# Nanobody designs against a putative Se/S carrier protein

The target is a putative Se/S carrier protein-like domain-containing protein from Syntrophomonadaceae, and the sequence used may be just one domain of it. The binder is a 125-residue nanobody (VHH). Every structure and outcome here comes from prediction; nothing is measured.

Target sequence: MDKSLFRTNDYCLFTFGSTSHALKAEAHLKRIGANFITIPTLREISASCGLSIKMYCDNREAYYCSIKENNILVDGVYHVTKRGNKLELQKIEGK

Starting nanobody: QVQLVESGGGSVQAGGSLRLSCAASGKIENIILLGWFRQAPGKEREGVAALIPPFGNTYYADSVKGRFTVSLDNAKNTVYLQMNSLKPEDTALYYCAALVYDDDSDSGDYSDWYWGQGTQVTVSA

Predicted complex (target, then binder):
Amino acid sequence: MDKSLFRTNDYCLFTFGSTSHALKAEAHLKRIGANFITIPTLREISASCGLSIKMYCDNREAYYCSIKENNILVDGVYHVTKRGNKLELQKIEGK
Amino acid sequence: QVQLVESGGGSVQAGGSLRLSCAASGKIENIILLGWFRQAPGKEREGVAALIPPFGNTYYADSVKGRFTVSLDNAKNTVYLQMNSLKPEDTALYYCAALVYDDDSDSGDYSDWYWGQGTQVTVSA
């Protein structure tokens, strides 16, 4: 089976302002059985924390709301699309 | 699957310097972030500094920015933390940590942390 979240070219990211929030988000998402991985923050994103949560975009609103309800601050939400050598990055502002 | 061994901790007066080392071994090709955390008694573990191997970005906690430098010797698979202008509030147990990607999980892809045993840094006034 070669279906892999890590290898997908179309995904969403949460970024964080601190390592503490990133680690809390990771622990929370693991506890609820979320389908995500932790990755280094993309070079193209200016962020205070080198950790990001990668997920399929269909899950982003549910995961965002769950994290927010647990007092974990997400700094940014991004939609990432990679086509060949080109990386397209769109910041999503969630409420 | 990854082993981390820290060294270089010790006692120093405020204003002094120390260099921590962390040798990584095992399946190190899957390390996607390597860095340092610390924990003082009665406090939460906090991130100190990290880098994305082999040539990626470095990240620092605001409290150490400008004083600490994280670096990597790829040939030795060893990450260093150079700590300058040390303050009493830097006193803590310092842990090396590696974030490792694993694509063999039955649940799909995942990443997880591996931790060293820690090395004590004590800074006296």

Numbering is sequential along each chain and follows no antibody scheme. The site on the target includes a strand from Ile37 to Pro40, with Leu51 on another strand. Helices contribute Leu5, Phe6 and Arg7, along with Thr19, Ser20, Leu23, Lys24, Glu26 and Lys30. Loops supply Ser4, Asn35, Phe36, Thr41, Arg43 and Gly50.

All replacements are in the binder. Each design is built on and compared with the baseline, the best design so far, beginning with the starting nanobody.

## 1. L99Q

With L99Q, the modelled interface deteriorates sharply. In the baseline, Leu99 of CDR3 rests against Thr38 on the target's strand, while the glutamine variant has no reliable placement. A polar amide may be costly to bury where leucine offers only hydrocarbon.

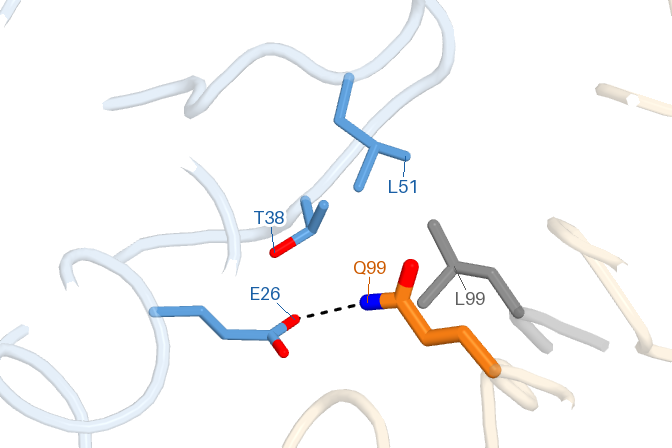
L99Q near Glu26, Thr38 and Leu51, with the old side chain in gray, the new one in orange and target residues in blue. These views use one predicted model apiece and draw its polar contacts as dashes; the text goes by what most predictions agree on, which may be fewer bonds.

## 2. Y101T

Y101T is strongly disfavored by the calculation. Tyr101 in CDR3 hydrogen-bonds to the target's Ser4 and lies against Phe6. With threonine, the complex cannot be modelled with confidence. This small, partly polar side chain probably offers too little nonpolar surface to cover Phe6.

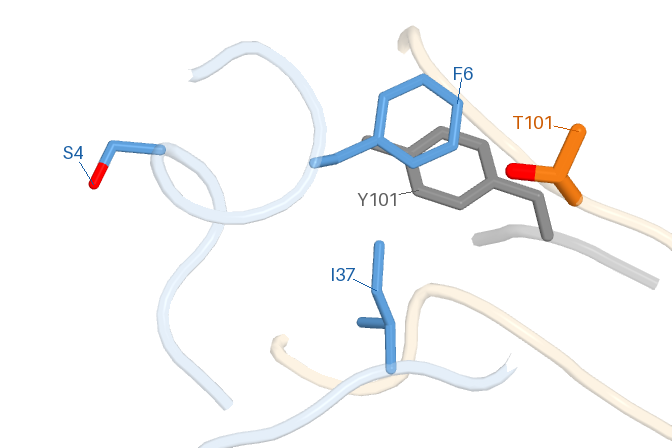
Y101T beside target residues Ser4, Phe6 and Ile37.

## 3. N57Q+D109Q+W113N

The modelled interface deteriorates greatly under N57Q+D109Q+W113N, and the binder's position becomes uncertain. Asn57 in CDR2 only grazes the target's Arg43, but the CDR3 residues do more. Asp109 hydrogen-bonds to Ser4 and the Leu5 backbone while touching Phe6. Trp113 covers Leu23 and Leu51 and hydrogen-bonds to Glu26. Losing the charge or the large ring could each be costly, and this design cannot separate them.

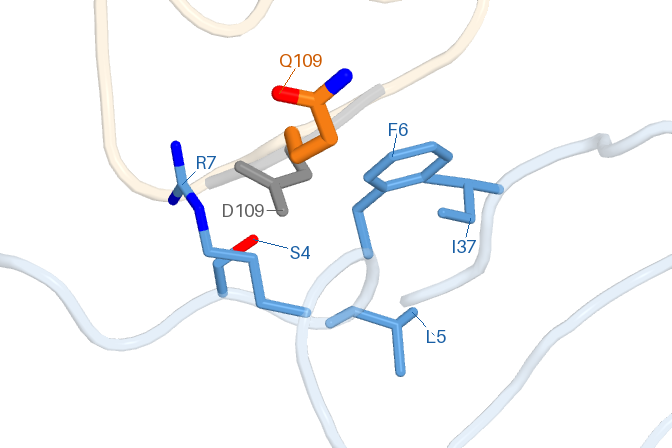
D109Q, overlaid on the baseline pose, with the target's Ser4, Leu5, Phe6 and Arg7.

## 4. Y101L+D109A+W113S

The calculation heavily disfavors Y101L+D109A+W113S and gives no trustworthy arrangement. Alanine cannot make the side-chain hydrogen bonds of Asp109, and serine is far too small to span the target's Leu23 and Leu51 as Trp113 does. In this company, the effect of leucine at binder position 101 is unknown.

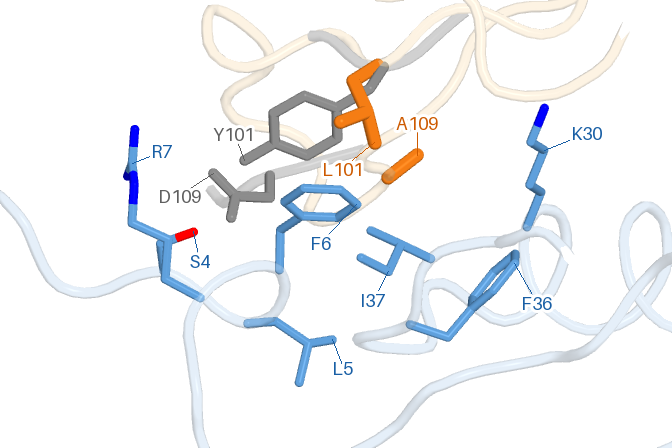
D109A and Y101L, superposed on the baseline pose, near the target's Ser4, Phe6 and Ile37.

## 5. I32F+Y59L+S111Y

I32F+Y59L+S111Y makes the modelled interface deteriorate severely. In the baseline, Ile32 of CDR1 meets the target's Pro40, Tyr59 of CDR2 lies on Gly50, and Ser111 of CDR3 hydrogen-bonds to the Thr38 backbone. The variant is not placed convincingly. The new rings may crowd the strand, or leucine may cover Gly50 less well than flat tyrosine.

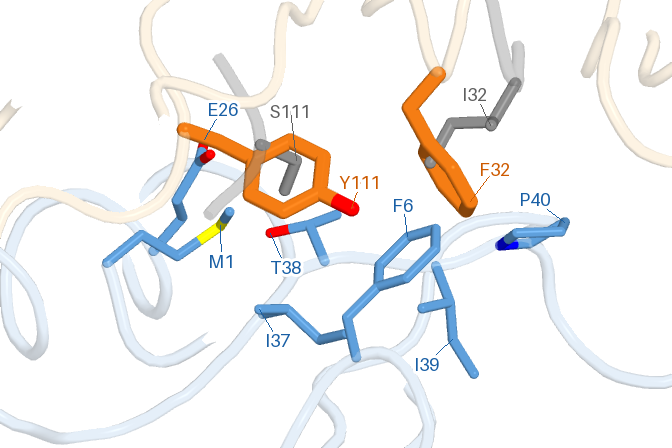
S111Y and I32F along target residues Ile37 to Pro40.

## 6. I32L

I32L leaves the modelled interface essentially unchanged. Leu32 keeps the contact with the target's Pro40 and also reaches Phe6, while the binder's Leu99 picks up Ile39. This position seems to accept either aliphatic shape. The added contacts bring no clear advantage, so the baseline keeps Ile32.

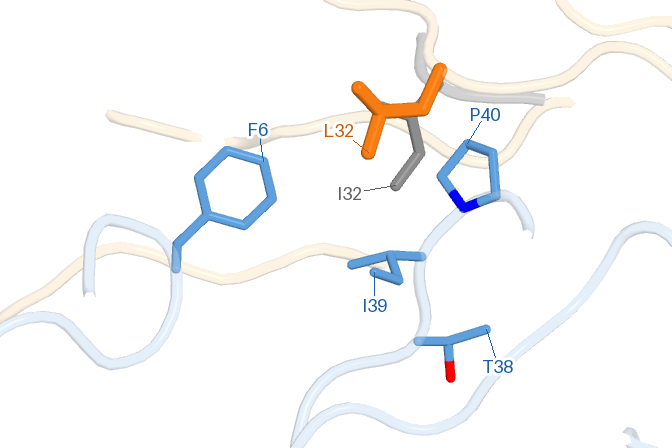
I32L with the target's Phe6, Thr38, Ile39 and Pro40.

## 7. Y110L

Y110L is disfavored by the calculation. Tyr110 in CDR3 only brushes the target's Ile37, yet the leucine variant lacks a dependable pose. So light a contact does not explain the result. The ring might help shape the loop between its neighbors Asp109 and Ser111.

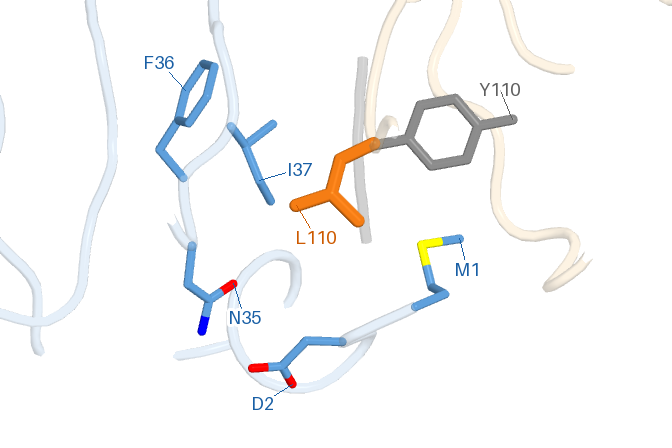
Y110L near target residues Asn35, Phe36 and Ile37.

## 8. Y59H+L99P+D109N

For Y59H+L99P+D109N, the modelled interface deteriorates drastically, and the docking is unresolved. Histidine puts a smaller, more polar ring where Tyr59 meets the target's Gly50. Proline restricts the CDR3 backbone where Leu99 meets Thr38. Asparagine keeps the shape of Asp109 but lacks the charge that may suit the backbone near Leu5. Any of these could contribute.

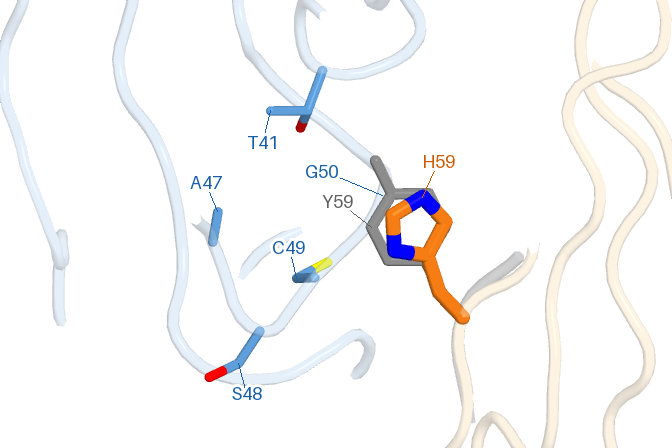
Y59H, laid onto the baseline pose, beside the target's Thr41, Cys49 and Gly50.

## 9. D109S+S111T+W113S

D109S+S111T+W113S is strongly disfavored, with no credible complex predicted. Threonine retains the hydroxyl of Ser111, which bonds to the target's Thr38 backbone, and is the mildest change chemically. The serines remove the carboxylate near Ser4 and the ring over Leu23 and Leu51. They are the likelier causes, though neither is isolated.

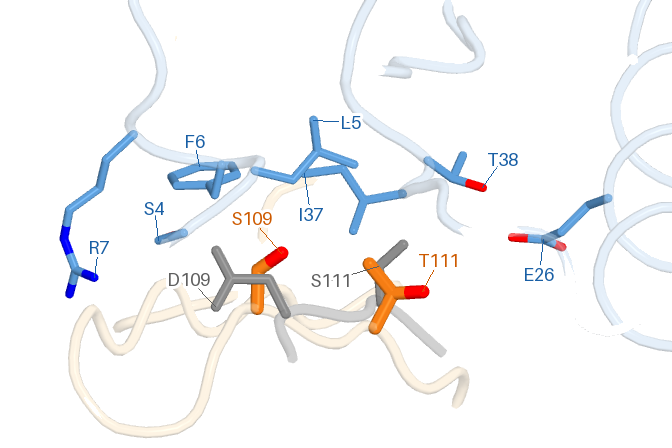
D109S and S111T, overlaid on the baseline pose, with the target's Ser4, Phe6, Ile37 and Thr38.

## 10. L99I

Under L99I, the modelled interface deteriorates markedly. Leu99's contact with the target's Thr38 gives way to an uncertain pose, although isoleucine is just as large and nonpolar. Since glutamine is also disfavored, this spot appears to need leucine's shape as well as its hydrophobicity. Isoleucine branches closer to the backbone, which may spoil the fit.

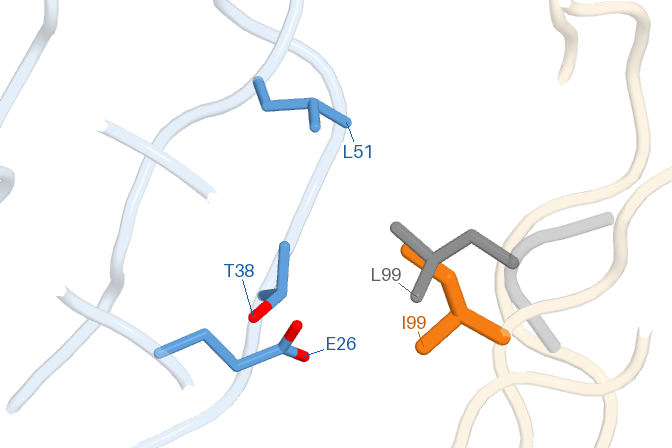
L99I among target residues Glu26, Thr38 and Leu51.

## 11. L33S+Y59F+S111L

The calculation disfavors L33S+Y59F+S111L by a wide margin and finds no secure placement. Leu33 in CDR1 has only a glancing contact with the target's Leu51, though it might support the binder's own loops. Phenylalanine keeps the ring of Tyr59 without its hydroxyl, and leucine removes the Ser111 hydroxyl near Thr38. Their separate effects remain unknown.

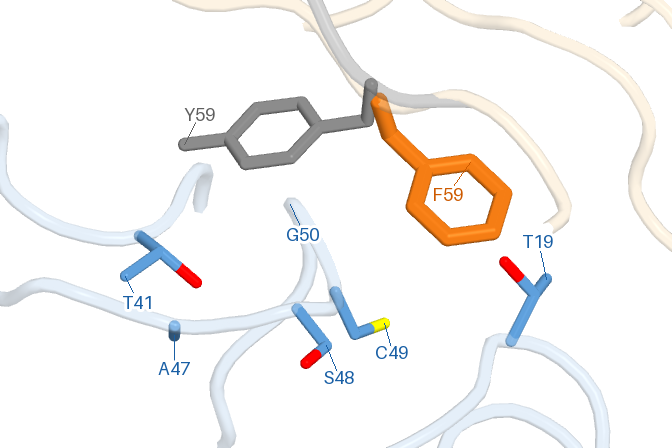
Y59F, superposed on the baseline pose, near the target's Thr41, Cys49 and Gly50.

## 12. D103L+D109G+Y110K

D103L+D109G+Y110K brings a steep deterioration of the modelled interface, leaving the pose in doubt. Leucine cannot form the salt bridge that CDR3's Asp103 makes with the target's Arg7. Glycine removes the Asp109 side chain, and lysine replaces the Tyr110 ring. Together they make the loop more positive near Arg7 and perhaps more flexible, but no single cause can be assigned.

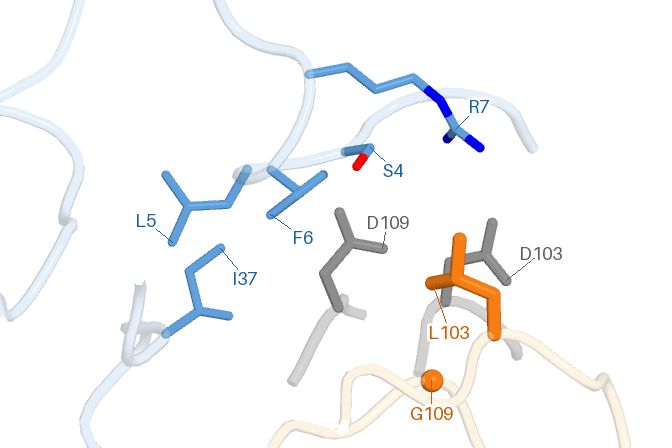
D109G and D103L, laid onto the baseline pose, with target residues Ser4 to Arg7.

## 13. Y101D

Y101D is heavily disfavored by the calculation. Tyr101 touches the target's Ser4 and Phe6, whereas the aspartate variant has no reliable orientation. A carboxylate could in principle bond to Ser4, but it is a poor partner for a phenyl ring. As with threonine, a short, polar side chain seems unsuited here.

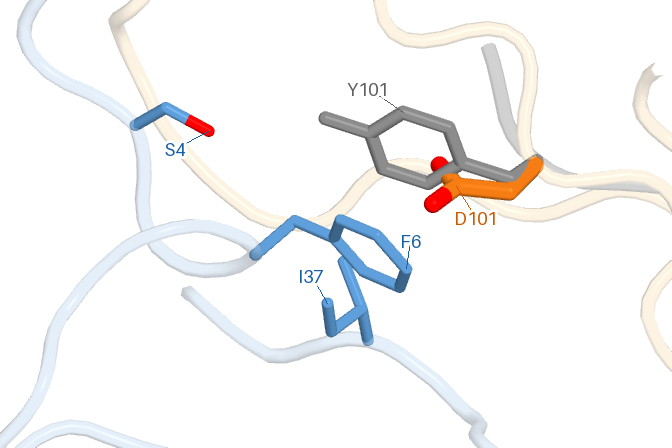
Y101D, overlaid on the baseline pose, beside the target's Ser4, Phe6 and Ile37.

## 14. Y101I

With Y101I, the modelled interface improves greatly. Ile101 gives up tyrosine's hydrogen bond to the target's Ser4, keeps Phe6 and adds Ile37. Nonpolar packing across this pair appears to be worth more than the hydrogen bond. That also fits threonine, which branches like isoleucine but is smaller and more polar, and charged aspartate. Y101I is carried forward as the new baseline.

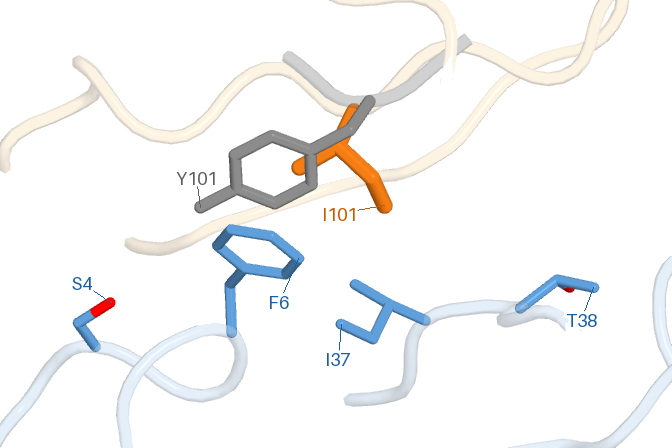
Y101I with target residues Ser4, Phe6, Ile37 and Thr38.

## 15. G56S+I101L+S111R

G56S+I101L+S111R is strongly disfavored, and the binder cannot be positioned with confidence. Gly56 in CDR2 scarcely reaches the target's Arg43. Leucine alters the shape with which Ile101 meets Phe6 and Ile37. Ser111, which in this baseline nestles against Ile37 and Thr38, becomes a long cation not far from Lys30. Crowding or repulsion is plausible, so leucine cannot be singled out.

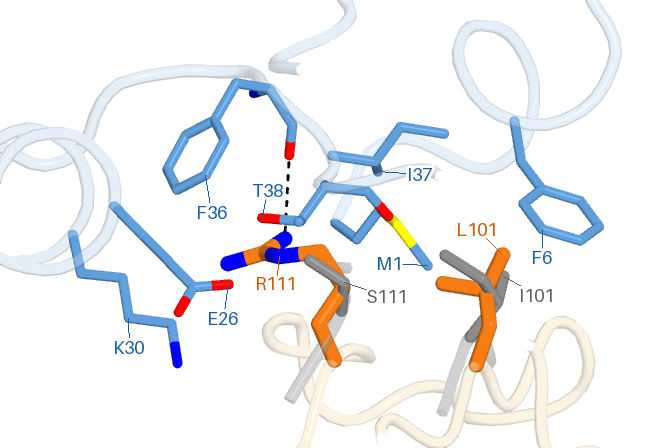
S111R and I101L near the target's Phe6, Lys30, Ile37 and Thr38.

## 16. N57L+Y59L+L99Q

The modelled interface deteriorates sharply with N57L+Y59L+L99Q, and no convincing pose emerges. In the current baseline, Asn57 hydrogen-bonds to the target's Arg43, while Tyr59 lies against Pro40 and Gly50 and bonds to the Thr41 backbone. Leucine side chains can make neither bond. However, L99Q is strongly disfavored alone in the starting nanobody and might suffice to explain this result.

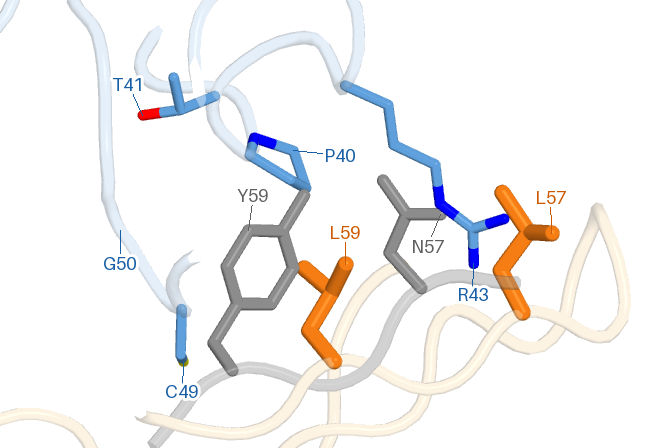
Y59L and N57L beside target residues Pro40, Thr41, Arg43 and Gly50.

## 17. I32D

The calculation strongly disfavors I32D. Ile32 contacts the target's Ile39 and Pro40, whereas Asp32 keeps only Pro40 and the binder shifts. Tyr59 loses its bond to the Thr41 backbone, Ile101 leaves Ile37, and Asp109 loses its bond to Ser4. New contacts of Tyr59 with Cys49, Ile101 with Ile39 and Tyr110 with Phe6 do not compensate. Since leucine is tolerated here, a charge against this nonpolar patch is the likely problem.

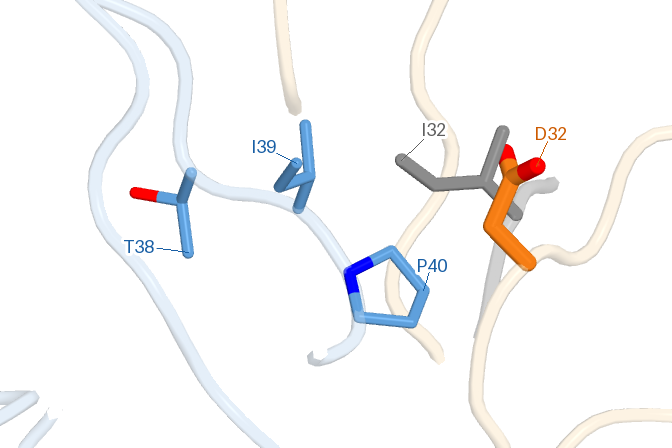
I32D next to the target's Thr38, Ile39 and Pro40.

## 18. N57S+D103S+S111T

N57S+D103S+S111T improves the modelled interface. Ser57 keeps a hydrogen bond to the target's Arg43 and now also packs against it. Thr111 retains Ile37 and the bond to the Thr38 backbone, and its own backbone bonds to Lys30. Ser103 has no persistent target contact, giving up Phe6 and the Arg7 salt bridge, and Ile32 loses Pro40. A closer fit at positions 57 and 111 may outweigh these losses, but no replacement is isolated. All three are carried forward.

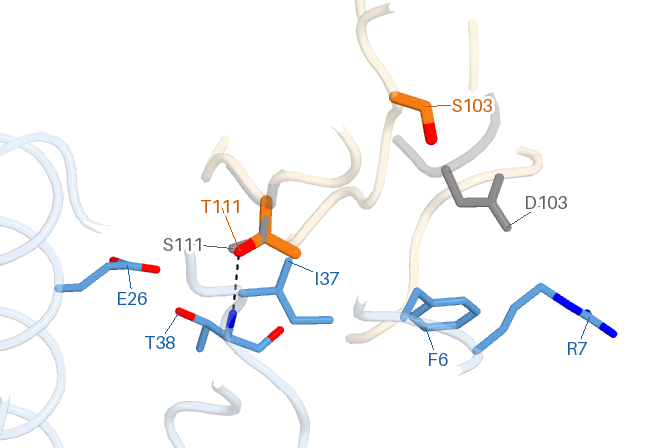
S111T and D103S with the target's Phe6, Arg7, Ile37 and Thr38.

## The best design

Design 18 is the best overall, carrying N57S+Y101I+D103S+S111T relative to the starting nanobody. Its interface is predicted with confidence, and the calculation favors it far above the start.

Final sequence: QVQLVESGGGSVQAGGSLRLSCAASGKIENIILLGWFRQAPGKEREGVAALIPPFGSTYYADSVKGRFTVSLDNAKNTVYLQMNSLKPEDTALYYCAALVIDSDSDSGDYTDWYWGQGTQVTVSA

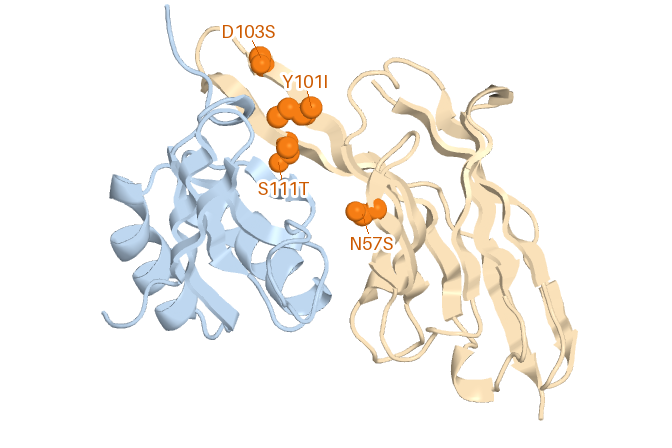
The final complex, with the target in pale blue, the binder in pale orange and the side chains that differ from the start as orange spheres.

## What this target wants from a binder

The predictions favor nonpolar side chains of particular shapes along the target's strand. Binder Ile101, against Phe6 and Ile37, is the clearest gain. Leucine is preferred at position 99 against Thr38, and isoleucine or leucine suits position 32. Leu33, Ile52 and Tyr59 surround Pro40 in the final model.

The predictions also favor keeping Asp109 at the target's Ser4 and the Leu5 and Phe6 backbone, Trp113 over Leu23 and Leu51, and Tyr59 at Thr41 and Gly50. These are only ever replaced in combinations, so their individual importance is inferred. Small hydroxyl-bearing residues fit at position 111, by the Thr38 backbone, and at 57, by Arg43.

Framework Phe37 covers the target's Thr19 and Leu23, while binder Glu44 and Asp112 pair with Lys24 and Lys30, though none is varied here. The salt bridge to Arg7 appears dispensable, at least alongside the other changes in design 18.

The calculations argue against aspartate at binder position 32, short polar residues at 101, glutamine or isoleucine at 99, and leucine in place of Tyr110. Bulky residues at 111 are also suspect, on the weaker evidence of combined replacements.